Designing an antibody against a TonB C-terminal domain

The target is a TonB C-terminal domain-containing protein from Myxococcia, possibly just one domain of it: MTPPVLVAGPPLEYTQQALDREVEGVMVVECMVAVDGTVHACRVLKSLPFMDRTVVENLEHRRYKPATLGGKSLDVQYTFTIRLKIPR

The starting antibody Fv, with VH and VL each numbered sequentially along the chain: VH: EVQLVESGGGVVQPGGSLRLSCAASGFTFSKYTMSWIRQAPGKGLEWVSGISRKGLITYYRDSVKGRFTISRDNSRKTLYLQMNSLRAEDTAVYYCARYKEGKRPGGGLDYWGQGTTVTVSS VL: DIVMTQTPLSLPVTPGEPASISCRSNQDLQDNDGEYDLEWYLQKPGQSPRLLIYKASTRFSGVPDRFSGSGAGTDFTLRISRVEAEDVGVYYCMQDFDTPDTFGQGTKVDIK

Modelled complex:
Amino acid sequence: MTPPVLVAGPPLEYTQQALDREVEGVMVVECMVAVDGTVHACRVLKSLPFMDRTVVENLEHRRYKPATLGGKSLDVQYTFTIRLKIPR
Amino acid sequence: EVQLVESGGGVVQPGGSLRLSCAASGFTFSKYTMSWIRQAPGKGLEWVSGISRKGLITYYRDSVKGRFTISRDNSRKTLYLQMNSLRAEDTAVYYCARYKEGKRPGGGLDYWGQGTTVTVSS
Amino acid sequence: DIVMTQTPLSLPVTPGEPASISCRSNQDLQDNDGEYDLEWYLQKPGQSPRLLIYKASTRFSGVPDRFSGSGAGTDFTLRISRVEAEDVGVYYCMQDFDTPDTFGQGTKVDIK
């Protein structure tokens, strides 16, 4: 089974609140990646202050090459690990 | 014009201490994450330490952790490196550098100072 | 720590000819946006390092277009399309993907 591969998406930007608090860490978000390459039905499994909505919206605007099994595309529940570092 | 000017280098015995300063001008200092990078004579570049824009987060390479303290004073536009328990292996030119600004991580070190020399010898 | 390995370590060049420097990391450098946190620097003799390329392929302001960066994952290349005498110095790759930031060993580019 091949995993989804990122094709396109908006840049992930910090909220002003997260910047002001210098928030860093790892977020874990679980979403469906559909056969059409869209991302939906996201749930935040590990949160960071002031970033949840922004990260979910970012992921939901991404486009992926979908997961395949035996060469056929399928919907998959995929876990995104988002490393958030203060912009430099 | 962006400028970073290091000072405070010198000759010191093993176990001694030095405080390096980096005076910043020509940009809004408080908007930039900063680092110290060093280069031993005839050797390559080695990242030493970094500090977030407000100083709430500090980062160190393992070999200096517990001995070196990075800090900043945004009102004075100055970056510092307090170096304690110095060893011969700390002998290097120390550069102050700033990270490229952005709302996303990455982008590298866009401006560097001229460096200040630290020599640790018996 | 992410280990950055440069090849070659010494690169004698003839002016007007192309040159390439390879940088390999022991971990994937892809960020959240699908870009790579890999930079290239030049340290000319007697000078401080200067940023050439960031995000693997973006030229920094004022860098001549004969310099280009490429690569993905763990394998990255700096290319000089036509080397000039002023390009002499030591080239370093650096990752700022994970702490500590780490440099390659350097590639000394010199005229034959």

Every structure here, and every gain, loss or tie in binding, is computed rather than measured.

Trial 1. With VH I57R and VH Y99F, predicted affinity for the target goes up. VH I57, in CDR-H2, only packs against the target's E22 and E24. Arginine keeps the packing on E24, adds a salt bridge to it and hydrogen-bonds to the backbone of E22, a natural fit for this acidic loop. In CDR-H3, VH F99 still rests on the target's R88 but lacks tyrosine's hydrogen bond, and elsewhere VL F97 stops packing on R83. Arginine is the likelier source of the gain, though the changes are not tested apart. Both enter the running best.

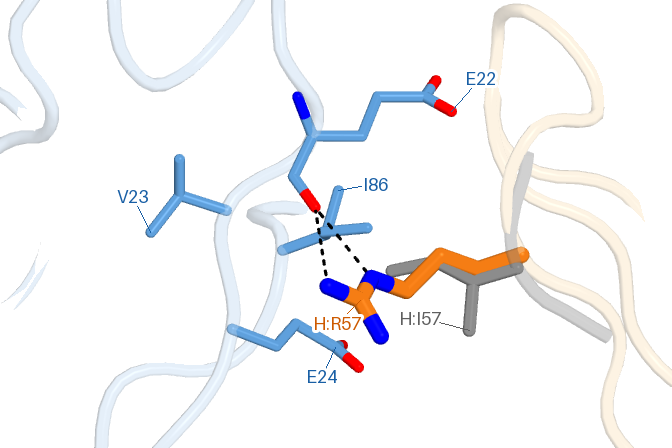
VH I57R with target residues E22, V23, E24 and I86; in close-ups the old side chain is gray, the new one orange and the target blue. Throughout, dashed lines are the polar contacts of just the one model drawn; the text counts only contacts that most of the models share.

Trial 2. The binder with VH T33R and VL D37I is predicted to fall far short of the running best. VH T33, in CDR-H1, packs on the target's R88, while VL D37, in CDR-L1, forms a salt bridge with K85. The variant has no reliable modelled structure, so its contacts are unknown. Putting one arginine beside another and removing a lysine's acidic partner could each do harm. Neither change is kept.

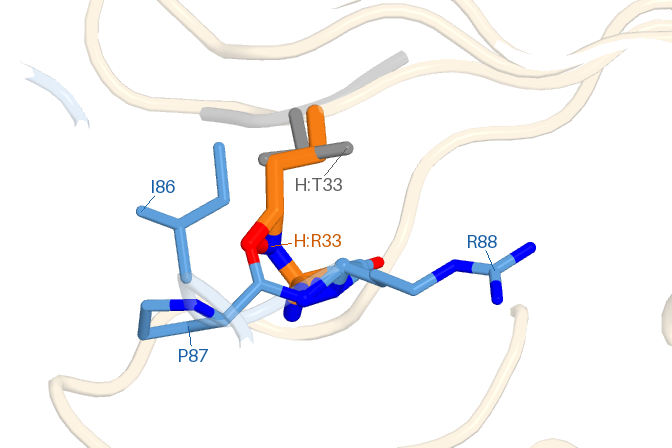
VH T33R with target residues I86, P87 and R88.

Trial 3. Taken on its own, VH Y32H appears neutral for predicted binding. Neither ring makes steady contact with the target from this CDR-H1 position. VH Y59 loses its packing on the target's E24, at no evident cost, and the running best stays as it is.

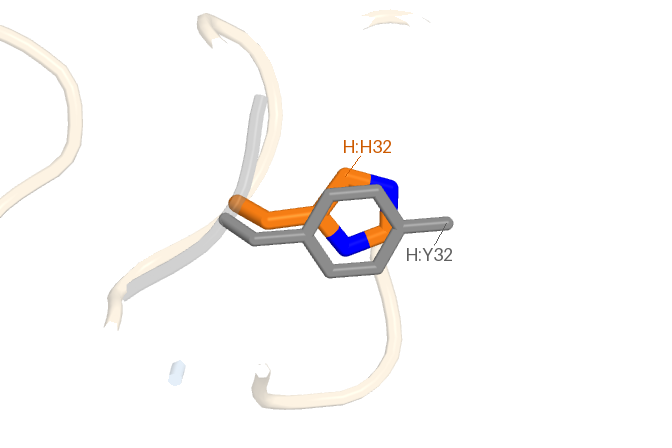
VH Y32H, with no target residue close enough to draw.

Trial 4. Given VH S52K and VH Y59N, affinity is expected to drop. In CDR-H2, VH S52 hydrogen-bonds to the target's E22, and VH Y59 both hydrogen-bonds to E24 and packs on it. The variant cannot be placed on the target with confidence. Lysine matches the loop's charge but may be too long for serine's spot, while asparagine may lack tyrosine's reach. Both are set aside.

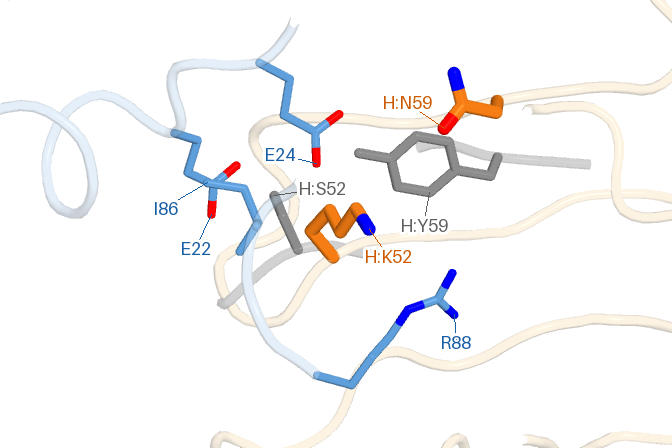
VH S52K and VH Y59N with target residues E22, E24, I86 and R88.

Trial 5. The binder with VH F99L roughly matches the running best in the model. Phenylalanine packs on the target's R88, and leucine packs on both P87 and R88. Nonpolar contact seems to be enough here, with or without an aromatic ring. The running best keeps phenylalanine.

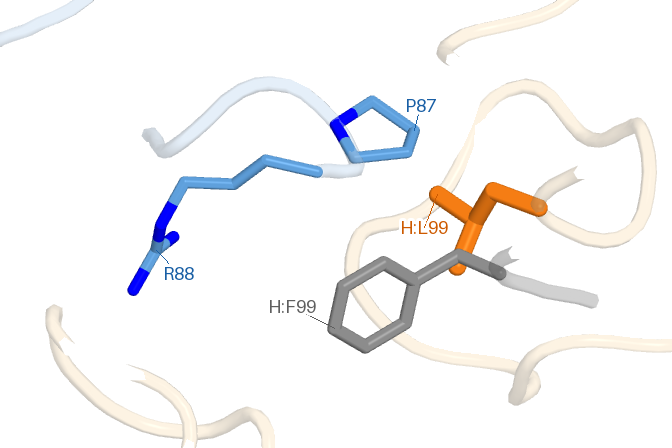
VH F99L with target residues P87 and R88.

Trial 6. Taken together, VH Y59R, VH P105A and VL D33T appear to weaken predicted binding. They replace the tyrosine bonded to the target's E24, a CDR-H3 proline packed on K85, and a CDR-L1 aspartate that packs on P11 and L12 and hydrogen-bonds to the L12 backbone. With three contact sites altered and no trustworthy structure, the loss cannot be pinned on any one. None carries forward.

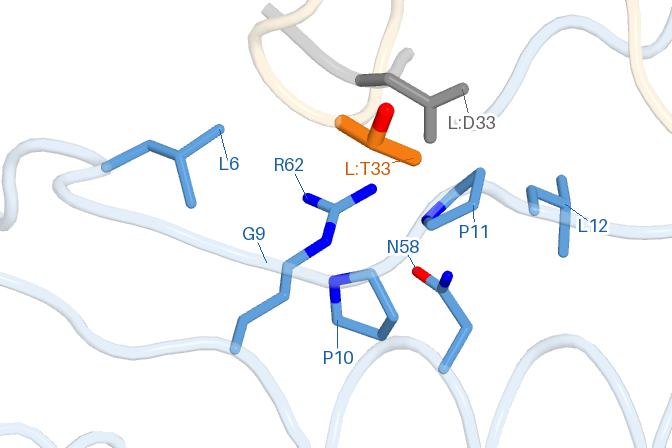
VL D33T with target residues L6, G9, P10, P11, L12, N58 and R62.

Trial 7. With VL D37Y and VL F97L, affinity will probably decrease, the model suggests. Tyrosine gives up the salt bridge from VL D37 to the target's K85 and finds no steady contact. In CDR-L3, the backbone hydrogen bond from VL F97 to K85 fades to a graze with leucine. VL D98 picks up a salt bridge to K85 and VH R53 bonds to the R88 backbone, but VH K103 and VL N32 lose contacts. As in trial 2, losing VL D37 is a plausible cause, though not an isolated one. Both changes are dropped.

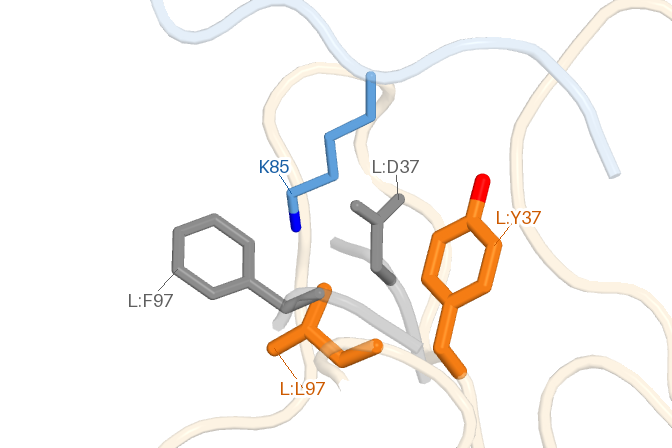
VL F97L and VL D37Y with target residue K85.

Trial 8. The binder with VH Y32H, VL T58N and VL F97H is predicted to outbind the running best. VH 32 and VL 58, the latter in CDR-L2, have no steady target contact before or after. VL H97 makes the same backbone hydrogen bond to the target's K85 as phenylalanine. The contacts do not explain the gain, and VH Y32H alone was neutral in trial 3. All three join the running best.

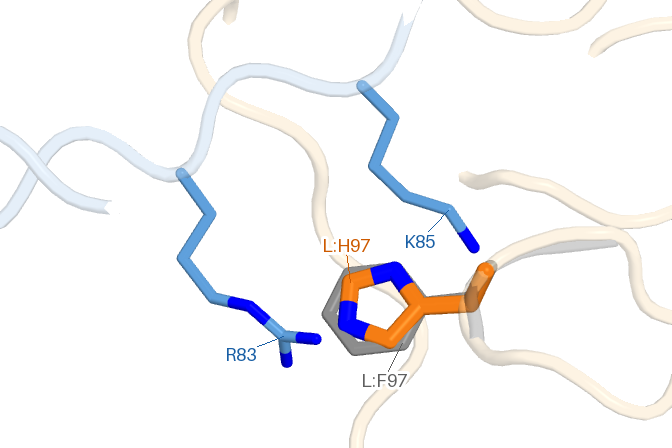
VL F97H with target residues R83 and K85.

Trial 9. As a pair, VH R53K and VL D96G appear to disfavor binding in the prediction. Lysine keeps this CDR-H2 position's backbone hydrogen bond to the target's E22 but loses arginine's packing on L19. In CDR-L3, VL D96 only brushes K85 and R88, whereas glycine makes a backbone hydrogen bond to K85. VH K54 also gains packing on D20. The lost L19 contact, or the removal of an acid near two basic residues, may outweigh these additions. Neither change stays.

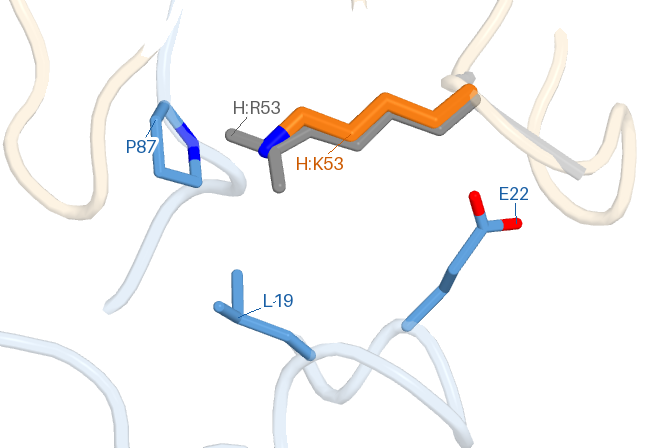
VH R53K with target residues L19, E22 and P87.

Trial 10. With VH S52D, predicted affinity falls sharply. Serine donates a hydrogen bond to the target's E22, whereas aspartate would set one negative charge against another, and no dependable bound structure emerges. The lysine variant in trial 4 also lost ground, albeit with a second change, so this position seems to prefer a small, neutral donor. Serine remains.

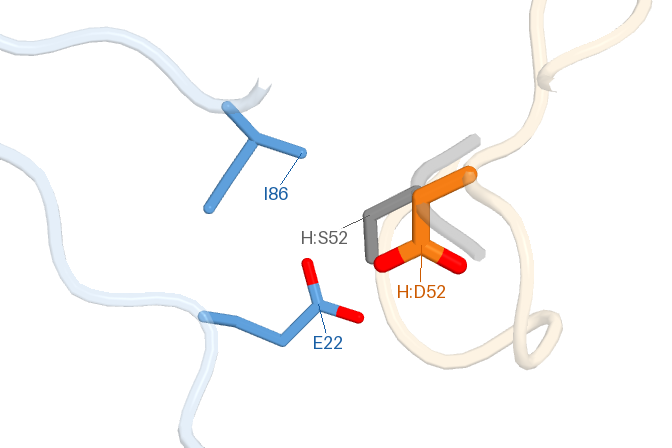
VH S52D with target residues E22 and I86.

Trial 11. The binder with VH Y59R, VH F99L and VH K103Y is expected to underperform the running best. VH R59 abandons tyrosine's contacts with the target's E24 and lies against R88, bonding to its backbone but bringing like charges together. VH L99 packs on P87 and R88, as in its neutral solo trial. In CDR-H3, VH Y103 keeps lysine's packing on E13 and backbone bond to Y14, while adding packing on Q16 and L19 and a hydrogen bond to Q16. The arginine is the main suspect, and extra contacts do not rescue the set, which is discarded.

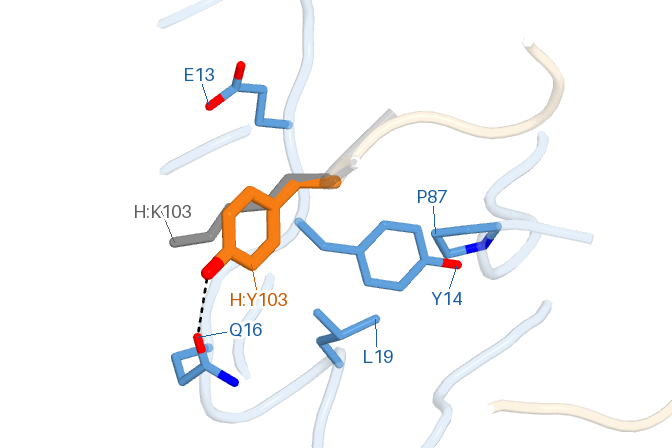
VH K103Y with target residues E13, Y14, Q16, L19 and P87.

Trial 12. In combination, VH R104H, VH P105S and VL D33N appear to lower computed affinity. Histidine loses arginine's packing on the target's P11 and E13, and serine trades proline's packing on K85 for a faint touch on P87 and R88. VL N33 preserves aspartate's contacts with P11 and L12. Although VH R53 and VH L56 gain contacts, VH R57 loses its salt bridge to E24, and VH K103 lets go of E13 and Y14. Replacing a rigid proline and its long neighbor may unsettle CDR-H3. The running best is unchanged.

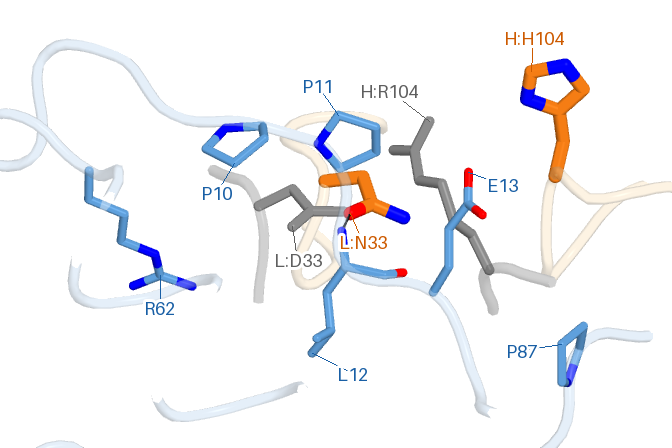
VL D33N and VH R104H with target residues P10, P11, L12, E13, R62 and P87.

Trial 13. With VL G34T, affinity is predicted to stay about where it is. This CDR-L1 glycine only skims the target's L6, and threonine supplies a side chain that packs on it. The added contact seems to be worth little, and glycine stays.

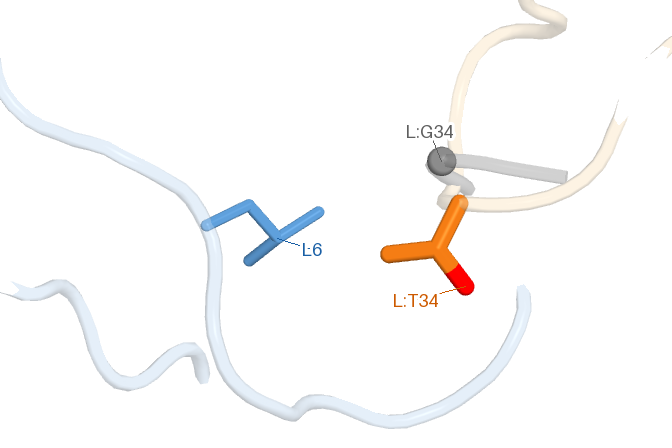
VL G34T with target residue L6.

Trial 14. The binder with VH G55A, VH R104H and VL G34H trails the running best in predicted binding. VH A55, in CDR-H2, grazes the target's E22 just as glycine does, and VL H34 packs on L6. This time VH H104 keeps the packing on P11 and E13, yet VH K103 again loses E13 and Y14. VH Y59 also stops packing on E24, while VH R53 gains a bond to the P87 backbone. Both histidine variants at VH 104 thus disturb the neighboring lysine, hinting at a shared cause without proving it. None is retained.

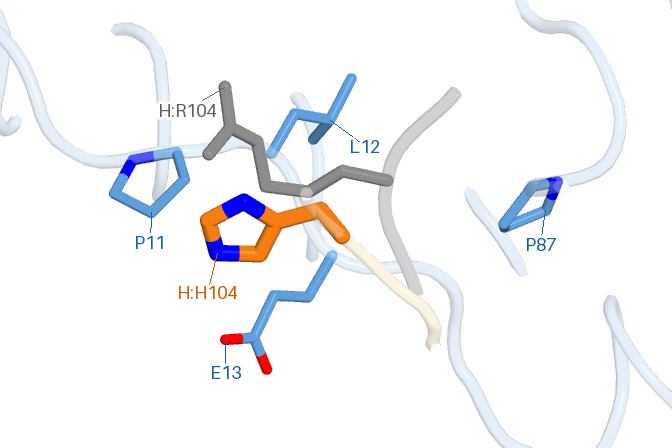
VH R104H with target residues P11, L12, E13 and P87.

Trial 15. Taken on its own, VL D101L appears to favor binding in the model. This CDR-L3 aspartate forms a salt bridge with the target's R88, whereas leucine makes no steady target contact. VH Y59 also loses its packing on E24, so the contacts do not account for the gain. Perhaps a partly buried charge costs more than its salt bridge repays. Leucine goes into the running best.

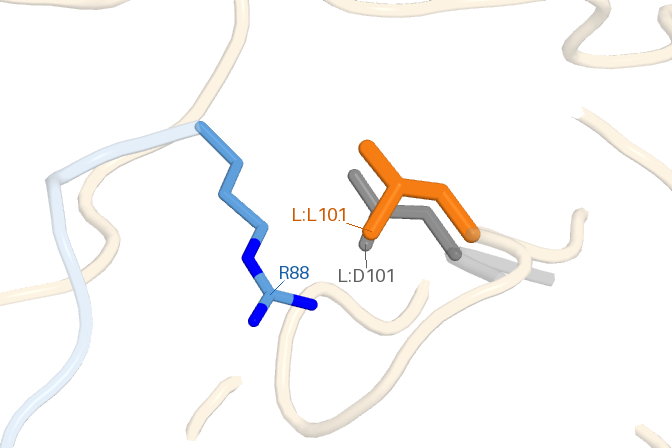
VL D101L with target residue R88.

Trial 16. With VH G107L, affinity is expected to rise. The CDR-H3 glycine has no steady target contact, and leucine only just reaches the target's R88. So light a touch explains little, though replacing a flexible glycine may steady the loop. The change is kept.

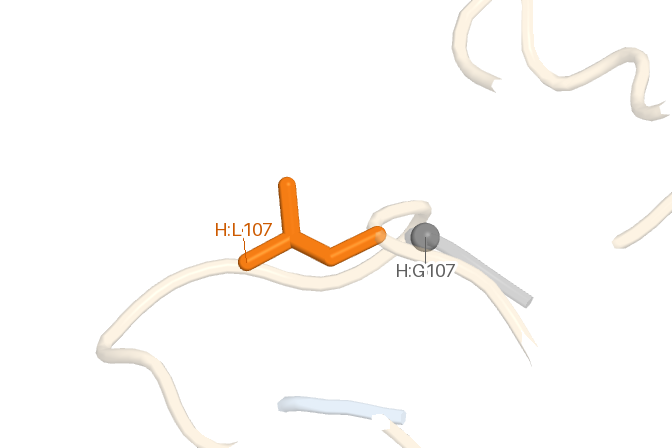
VH G107L, with no target residue close enough to draw.

The overall best is the design from trial 16, predicted to bind far better than the start, with a confidently modelled interface. It carries VH Y32H, I57R, Y99F and G107L, plus VL T58N, F97H and D101L: VH: EVQLVESGGGVVQPGGSLRLSCAASGFTFSKHTMSWIRQAPGKGLEWVSGISRKGLRTYYRDSVKGRFTISRDNSRKTLYLQMNSLRAEDTAVYYCARFKEGKRPGLGLDYWGQGTTVTVSS VL: DIVMTQTPLSLPVTPGEPASISCRSNQDLQDNDGEYDLEWYLQKPGQSPRLLIYKASNRFSGVPDRFSGSGAGTDFTLRISRVEAEDVGVYYCMQDHDTPLTFGQGTKVDIK

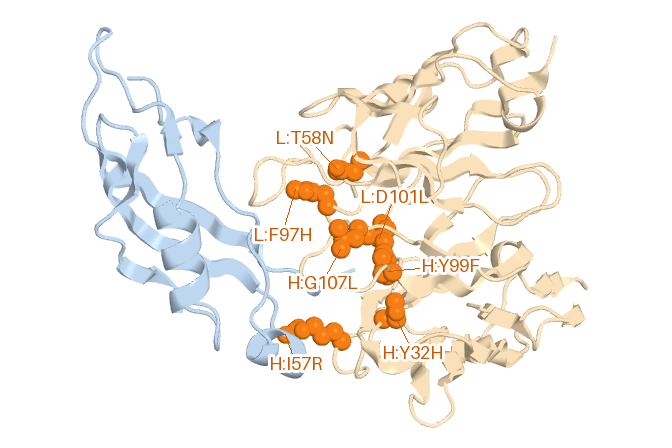
The whole final complex, with the target pale blue, the binder pale orange and side chains that differ from the start as orange spheres.

At the target's acidic E22 and E24, the predictions favor a small neutral donor at VH 52, arginine at VH 57 and tyrosine at VH 59, supported by backbone hydrogen bonds from VH 53, 54 and 56. Avoid aspartate at VH 52, and do not assume that more positive charge helps: variants with lysine there or arginine at VH 59 all fare worse, though always alongside other changes.

At the target's basic tail, K85 to R88, the favored design pairs VL D37 with K85 and VL D96 with R88, and packs VH T33 and P105 against the chain. VL H97 and VH G106 add backbone hydrogen bonds. VH 99 accepts phenylalanine or leucine. Not every salt bridge is worth keeping, since leucine is predicted to beat aspartate at VL 101, and it is also preferred to glycine at VH 107.

Along the target's P11 to Y14, the predictions favor keeping VH K103 and R104 and VL N32 and D33, which combine packing with hydrogen bonds to the target's backbone. Extra packing on L6 brings no predicted gain. Be wary of histidine at VH 104, arginine at VH 33, and replacing VH P105 or VL D37, although each of these warnings rests on combined changes.